Substitutions in a nanobody against diaminobutyrate--2-oxoglutarate transaminase

An arginine on a surface loop is the landmark of this site on bacterial diaminobutyrate--2-oxoglutarate transaminase, which also takes in neighboring strands and an acidic helix. None of these binders was made or assayed, so structures and outcomes alike are predictions.

Target: MAAGLATLRFIKEQELPERARLLGERLQHRLDALADRQDCIGDVRGLGLMVGVEIVDGREQPDRLGHIPASPRLAAQIQQECLKCGLILEVGGRHSSVIRFLPPLIITEEQVDEIIDRFSEAVQAAREALSC

Starting nanobody: QVQLQESGGGLVQAGGSLRLSCAASGYISSRQPMGWYRQAPGKEREFVAAIFGSGRTKYADSVKGRFTISRDNAKNTVYLQMNSLKPEDTAVYYCAALQSSLAGDSYWGQGTQVTVSS

A model of the two together, with the target as the first chain:
């Protein structure tokens, strides 16, 4: 009885569900800002701290529905550049063009910002490596 | 929600010029990729030009060298300068906010008619 109540109070006092939501919103906000600067980022979406970033090829002609094609080559290169700076991210999705972030629930705001800074540098390095 | 409104269409003789405008109501990022499409009667809508957040542009082969896309972020407006117009450029021209397929449907304007007489 007492141990169960203490556990519930800890969860409530740490506000872990709300904190995860706010940090996830921070992560997505930072990625949206990067998308404004990098036309190879076509979509950012997520649920809490699980966030996906679709990589697109802005060199290709958009289709007749106004969609910019996915770029699995650039996504793979971004993943490689991330690894060089110690950032381990997954690539997946229907076209192998979605980079997935799944940071731990205890991540700090500073660590979210560091992840995005490293990701931003990796995106730029990948674009330079592929001349796109 | 963003709404797009085209203007500047009309009737022009072959060899002439027109400038289309696309005004966005509501907030749109200065880096939002924007495009122009056109649809002639009985044909599918086709890509004409795009301008990306970086300022990079892309054109369909059929209009390259004759059409120029540009944007004025202060006015929230995208332009299509159409020079050396040909009868085959006759179509309804649509402005679009381009998206990835995962972002859902792109946003489209209502269209403006361009008619090029021979």
């Amino acid at each position: 009885m007492a141990a169960g109540l203490a556990t519930l109070r800890f969860i409530k006092e740490q506000e872990l569900p709300e904190r995860a939501r706010l940090l996830g919103e921070r992560l997505q906000h930072r990625l949206d800002a990067l998308a404004d600067r990098q036309d190879c980022i076509g979509d950012v979406r997520g649920l809490g701290l699980m966030v996906g970033v679709e990589i697109v090829d802005g060199r290709e002609q958009p289709d007749r529905l106004g969609h910019i094609p996915a770029s699995p080559r650039l996504a793979a290169q971004i993943q490689q550049e991330c690894l060089k700076c110690g950032l381990i991210l997954e690539v997946g999705g229907r076209h192998s063009s979605v980079i997935r972030f799944l940071p731990p629930l205890i991540i700090t705001e500073e660590q979210v910002d560091e992840i995005i800074d490293r990701f931003s540098e990796a995106v730029q390095a990948a674009r330079e490596a592929l001349s796109c | 929600q963003v709404q797009l409104q085209e203007s500047g269409g009309g009737l022009v003789q072959a060899g002439g010029s027109l400038r289309l405008s696309c005004a966005a109501s509501g907030y749109i990022s200065s880096r939002q990729p924007m495009g122009w499409y056109r649809q002639a009667p009985g044909k599918e809508r086709e890509f004409v030009a795009a301008i990306f957040g970086s300022g990079r542009t892309k054109y369909a082969d059929s209009v390259k060298g004759r059409f120029t896309i540009s944007r004025d972020n202060a006015k929230n407006t995208v332009y299509l300068q159409m020079n050396s117009l040909k009868p085959e450029d006759t179509a309804v021209y649509y402005c679009a906010a381009l998206q990835s397929s995962l972002a859902g449907d792109s946003y489209w304007g209502q269209g403006t008619q361009v008619t090029v007489s021979s």

Numbering is sequential along each chain, with no antibody scheme applied. At the start, the nanobody's framework held that arginine, target R64, through a salt bridge from E44 and packing from Y37. Every substitution below is in the nanobody, and the starting design was the first lead.

1. D105→S replaced a CDR3 aspartate that only grazed target H67. The model predicted essentially unaltered binding, and the lead was kept. Serine found no steady partner, suggesting that the charge here contributed little.

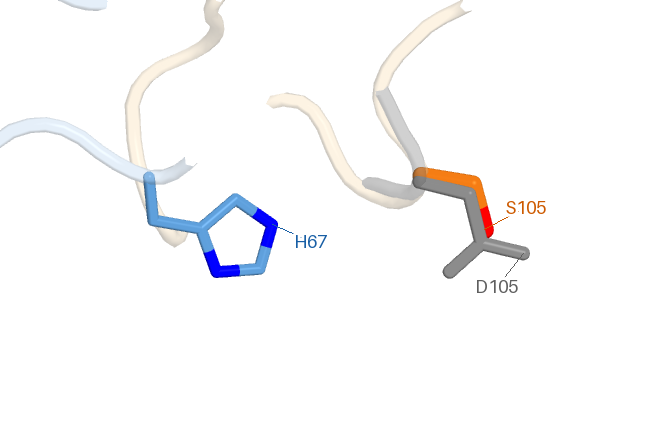
D105→S beside target H67, with the old side chain gray, the new one orange and target residues blue. Each close-up shows one of several predicted models, with close polar atoms joined by dashes; a bond that most other predictions lack is treated as absent in the text.

2. P33→W/S100→Y/S106→K changed three contacts. P33 had rested on target I68, S100 had touched target G42 and hydrogen-bonded to E54, and S106 had bonded to the target backbone at L65 and G66. With these introduced, predicted affinity fell sharply. No reliable pose emerged. Three larger side chains may have crowded the interface, but none can be blamed individually.

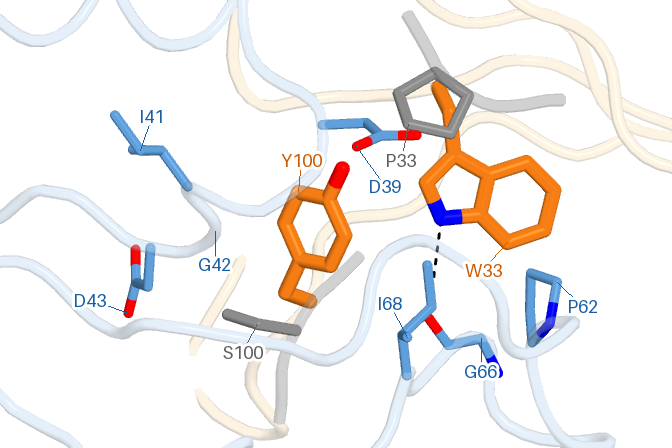
S100→Y and P33→W near target G42, D43 and I68.

3. L98→F/D105→W/S106→V altered CDR3, where L98 had packed against target P62, G66 and I68, D105 had grazed H67, and S106 had bonded to the loop backbone. The computed effect was strongly unfavorable. The model could not place this mutant with confidence. Added bulk and the loss of the serine hydroxyl were both plausible causes.

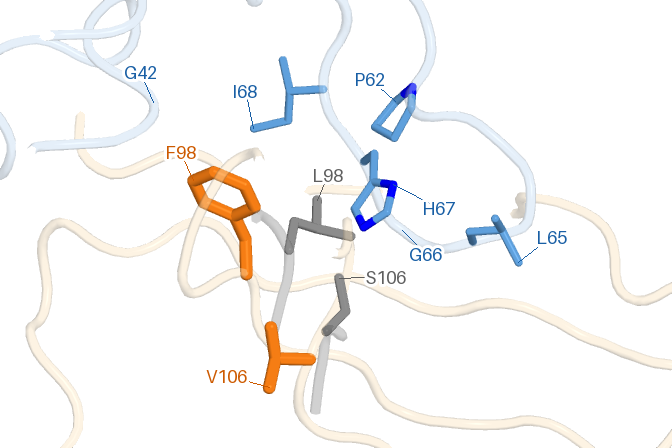
L98→F and S106→V, laid onto the earlier pose, near target P62, L65, G66 and I68.

4. F52→R/K58→H/A103→Y removed side chains that had lain against target G58 and I68, packed on E60 and Q61, and brushed D43 and R45, respectively. Predicted engagement stayed about level, so the lead stood. R52 bonded to the target backbone at D39 and touched I68, H58 bonded to the backbone at G58, and Y103 had no steady contact. The new hydrogen bonds may simply have offset lost packing.

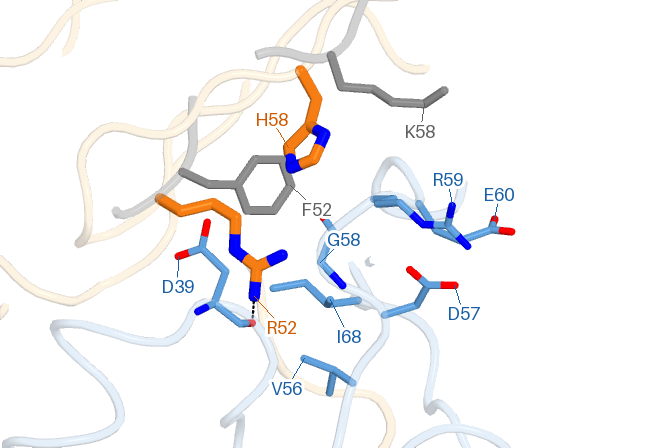
F52→R and K58→H near target D39, G58, R59 and I68.

5. G55→R/R56→N/A103→S involved one well-connected residue, R56, which had a salt bridge to target D39 and a hydrogen bond to the G58 backbone. G55 had no steady contact, and A103 had brushed target D43 and R45. The model predicted much better binding, and this mutant became the current lead. The pose shifted: N56 packed on target D39, R55 grazed D36, S103 remained marginal, and binder R31 reached target Q28 and V44. The new seating may have outweighed the lost salt bridge, though no single substitution can take the credit.

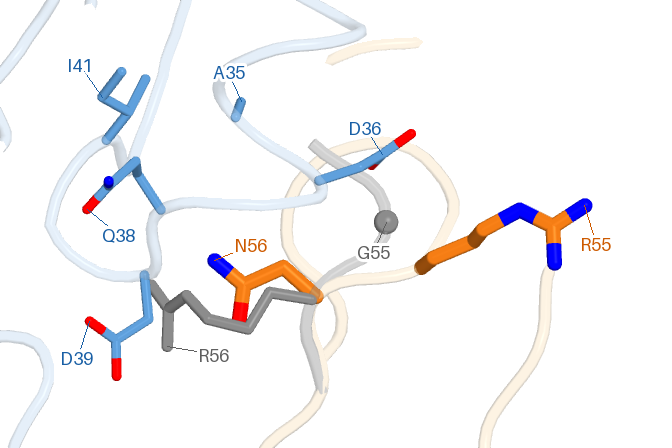
R56→N and G55→R near target D36 and D39, with the old binder laid onto the new pose.

6. N56→H exchanged the CDR2 asparagine that packed on target D39. With histidine there, modelled affinity dropped steeply. H56 still touched D39, but binder R31, Q32 and P33 lost contacts with target Q28, R45 and D43, respectively. The ring may have disturbed the seating of CDR1 from a distance, as the local contact alone did not explain the loss.

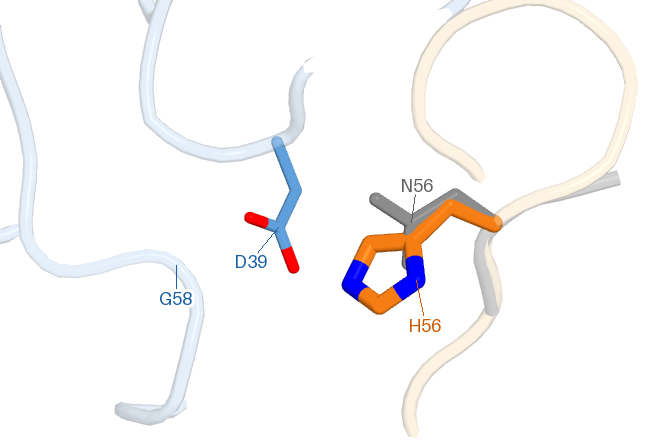
N56→H near target D39 and G58, with the old binder laid onto the new pose.

7. S29→Y/R55→I/D105→S replaced residues that did little: S29 grazed target R45, R55 grazed D36, and D105 had no steady partner. The predicted effect was favorable, and all three were carried into the current lead. Y29 packed on target V44 and R45 and hydrogen-bonded to Q28 and the V44 backbone. I55 packed on target D36, while binder R31 left Q28 and V44 for a salt bridge with D36. Tyrosine's pairing of ring and hydroxyl probably helped, but this mutant did not isolate it.

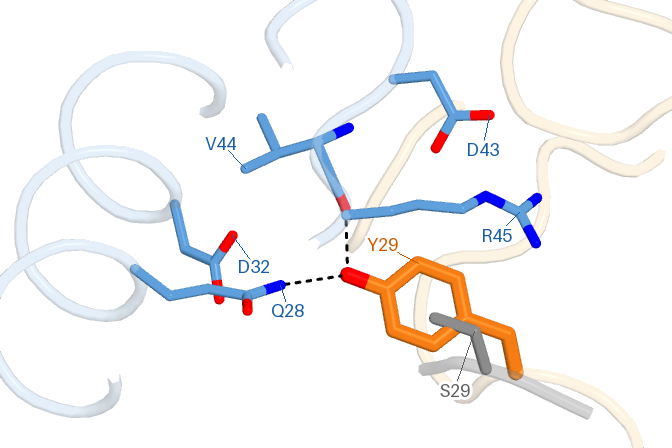
S29→Y near target Q28, V44 and R45.

8. L102→V shortened a CDR3 leucine that by now nestled among target D43, V44, R45, V53, E54 and V98. Computed engagement weakened greatly. Valine touched only target H95, and binder Y29 lost its contacts with Q28 and V44. The shorter, beta-branched side chain probably could not reach into the pocket on the strands.

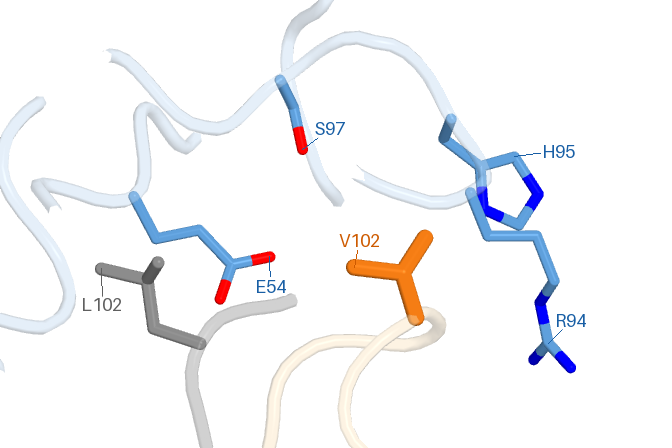
L102→V near target E54 and H95, with the old binder laid onto the new pose.

9. L102→W put a large aromatic in place of the same pocket leucine. The model predicted severely impaired binding. Tryptophan packed on target R45, G52 and V98 but missed D43, V44, V53 and E54. Taken with valine, this suggested that the pocket selected for shape as well as hydrophobicity.

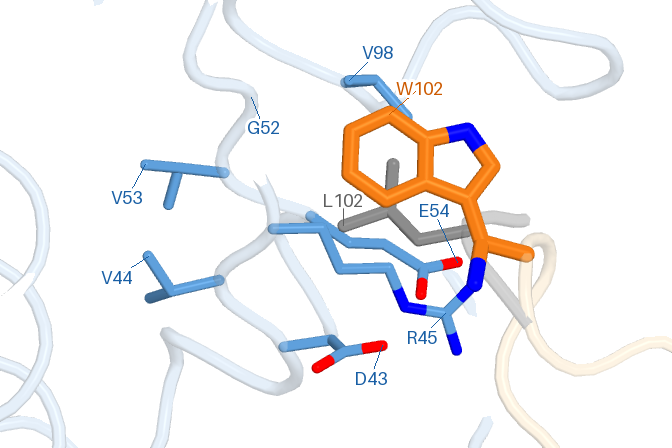
L102→W near target R45, G52, V53 and V98.

10. Y29→W/S54→Q/S106→L removed the tyrosine that bonded to target Q28 and V44, plus two serines lightly touching target D36 and L65/G66, respectively. Predicted affinity fell a long way. W29 packed on target Q28 and R45 without either hydrogen bond, Q54 stayed marginal, and L106 packed on G66 as binder W108 lost L65. The missing tyrosine hydroxyl was one possible cause among several.

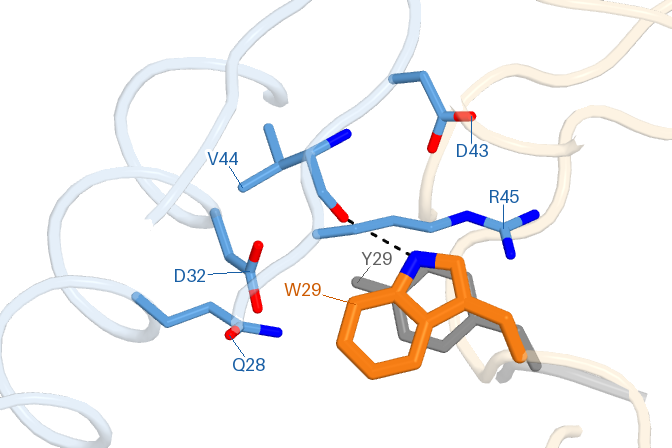
Y29→W near target Q28, V44 and R45.

11. Y29→N changed only that tyrosine, with its two hydrogen bonds and its packing on target V44 and R45. The computed effect was unfavorable. Asparagine retained just the R45 packing. It was polar but probably too short to stand in, which supported a real contribution from Y29.

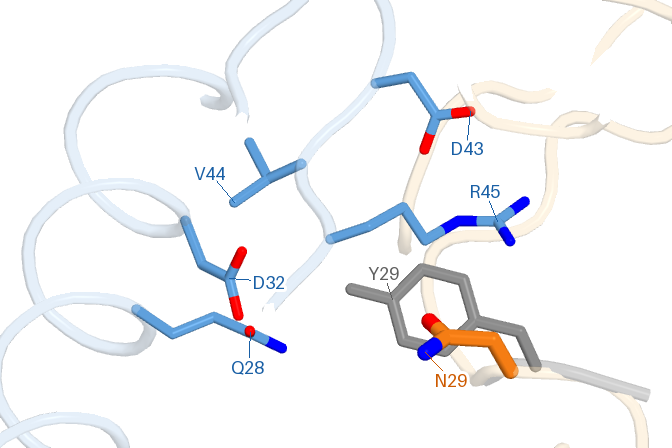
Y29→N near target Q28, V44 and R45.

12. F52→L trimmed a CDR2 ring that lay against target G42, P62 and I68. Predicted engagement strengthened, making this mutant the current lead. Leucine kept G42 and I68, while binder N56 gained a hydrogen bond to the target D39 backbone and the backbone of binder L102 gained one to target R45. A smaller hydrophobe may have let both loops settle closer.

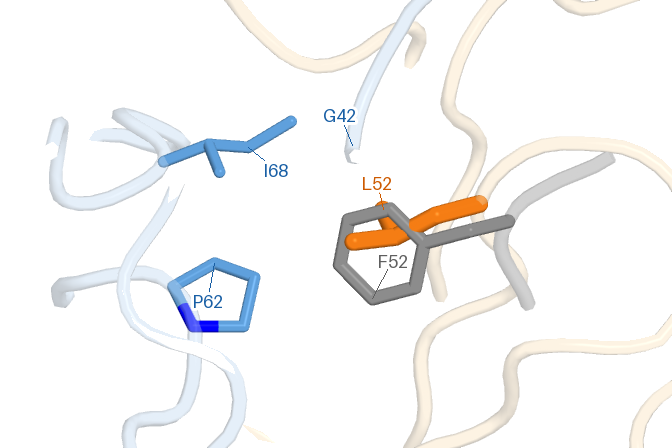
F52→L near target G42, P62 and I68.

13. Y29→V/Y59→L/S100→G removed three hydroxyls. In the current lead, Y29 and S100 both hydrogen-bonded to and packed on target D43, Y29 also touched R45, and Y59 grazed Q61. The model predicted much poorer binding. All three replacements made only glancing contacts. Losing both bonds to D43 was a likely reason, and glycine may also have loosened CDR3.

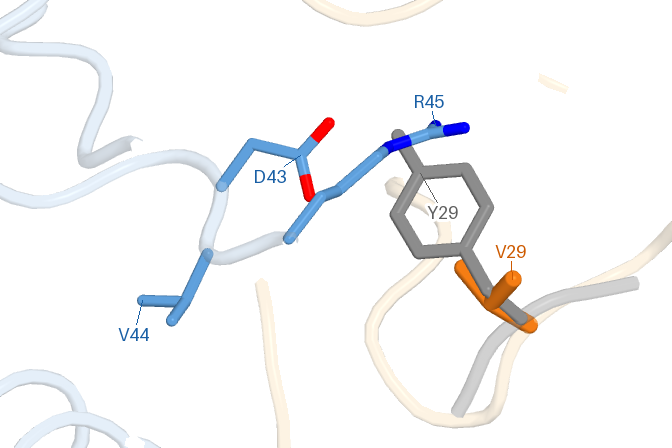
Y29→V near target D43, V44 and R45.

14. Y29→S/K58→H/L102→F replaced the tyrosine on target D43 and R45, a lysine bonded to the target backbone at G58 and E60, and the pocket leucine. With these in place, computed affinity declined sharply. No dependable pose was found. The earlier single substitutions made positions 29 and 102 the likelier causes.

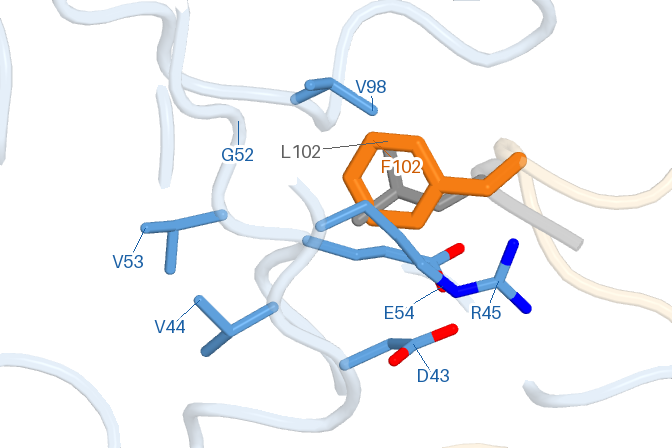
L102→F near target V44, R45, V53 and V98.

15. Y29→W/S101→G/L102→A changed the same tyrosine and leucine, along with S101, which bonded to target E54 through both side chain and backbone. The predicted effect was highly unfavorable. W29 had no steady contact, G101 bonded to the target I68 backbone, and A102 touched H95 and made a backbone bond to E54. The CDR3 tip had apparently slipped from its pocket with too little side chain to hold it.

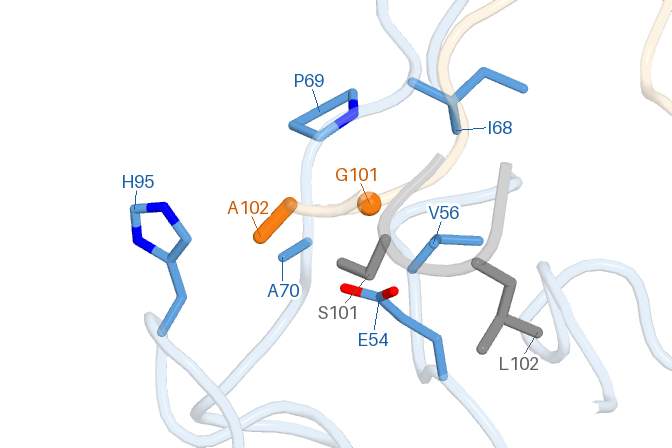
L102→A and S101→G near target E54, I68 and H95, with the old binder laid onto the new pose.

16. Y29→F/L98→F/S106→Y affected the hydrogen bond to target D43, the packing on P62, G66 and I68, and a hydrogen bond to the L65 backbone, respectively. Modelled engagement faded badly. No pose could be trusted. Two new rings beside the target loop may have crowded it, and F29 lacked the hydroxyl, but these effects could not be separated.

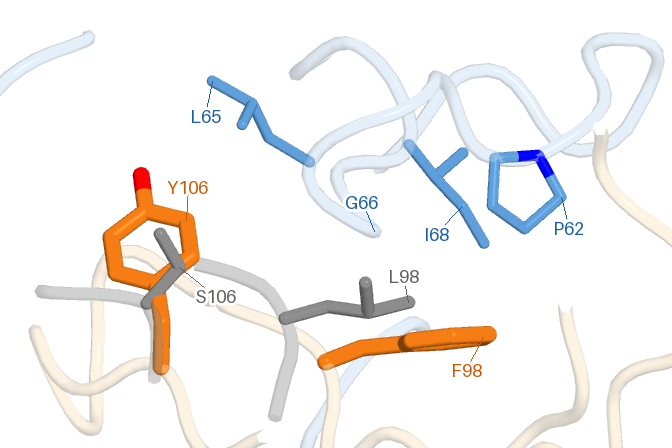
L98→F and S106→Y near target P62, L65, G66 and I68.

17. N56→I/L98→F/L102→K replaced the asparagine bonded to the target D39 backbone, the leucine against the target loop, and the pocket leucine. The model predicted far weaker binding. The pose moved, with I56 packing along target D36 to D39, F98 missing I68, and K102 lying outside the pocket on H67. The cost of burying a charge may have kept lysine out, although the other substitutions could also have contributed.

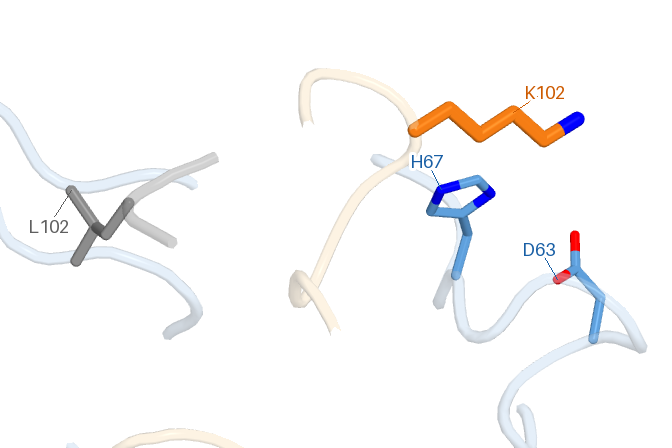
L102→K near target D63 and H67, with the old binder laid onto the new pose.

18. S101→R replaced the CDR3 serine that packed on and hydrogen-bonded to target E54. With arginine introduced, predicted affinity fell steeply. R101 lay on target H67 and formed no salt bridge with E54, while binder L52 lost G42 and I68. The space beside the glutamate probably suited a short donor better than a long, oppositely charged one.

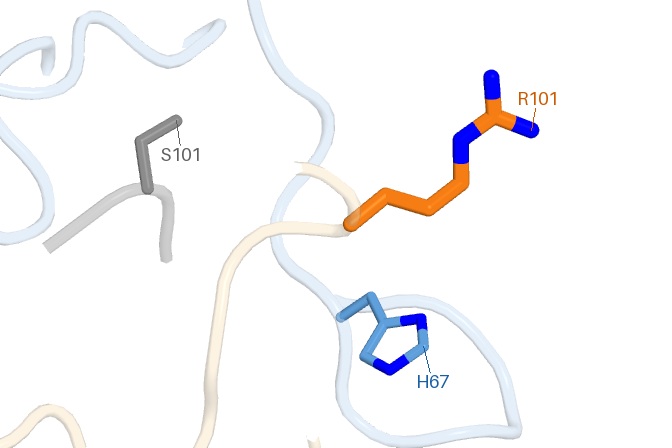
S101→R beside target H67, with the old binder laid onto the new pose.

The best design overall was mutant 12, carrying S29→Y/F52→L/G55→I/R56→N/A103→S/D105→S. It was predicted to bind far better than the start, with a confidently modelled interface.

Final nanobody: QVQLQESGGGLVQAGGSLRLSCAASGYIYSRQPMGWYRQAPGKEREFVAAILGSINTKYADSVKGRFTISRDNAKNTVYLQMNSLKPEDTAVYYCAALQSSLSGSSYWGQGTQVTVSS

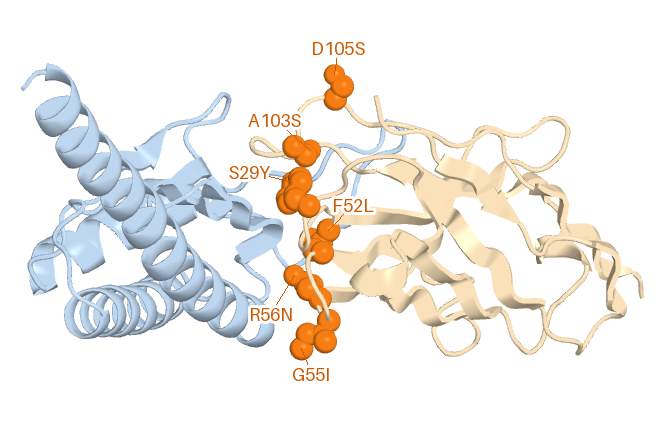
The final complex, with the target pale blue, the binder pale orange and side chains that differ from the start shown as orange spheres.

For this target, the predictions favored leucine at binder position 102, filling the pocket around target V44, R45, V53 and V98. Beside it, they favored small hydroxyl side chains at 100 and 101 for target D43 and E54, and tyrosine at 29 to cover R45 and bond to D43. In CDR2, leucine beat phenylalanine at 52 against target G42 and I68, and asparagine beat histidine at 56 against D39. Binder R31 paired with target D32 and D36, while the framework grip on R64 persisted, though neither was tested by substitution.

The predictions argued against shrinking or enlarging L102, putting arginine at 101, or giving up Y29. Phenylalanine at 98 and larger residues at 106 also looked risky, but appeared only alongside other substitutions. Overall, the model favored closely fitting hydrophobes and well-placed hydrogen bonds over extra bulk.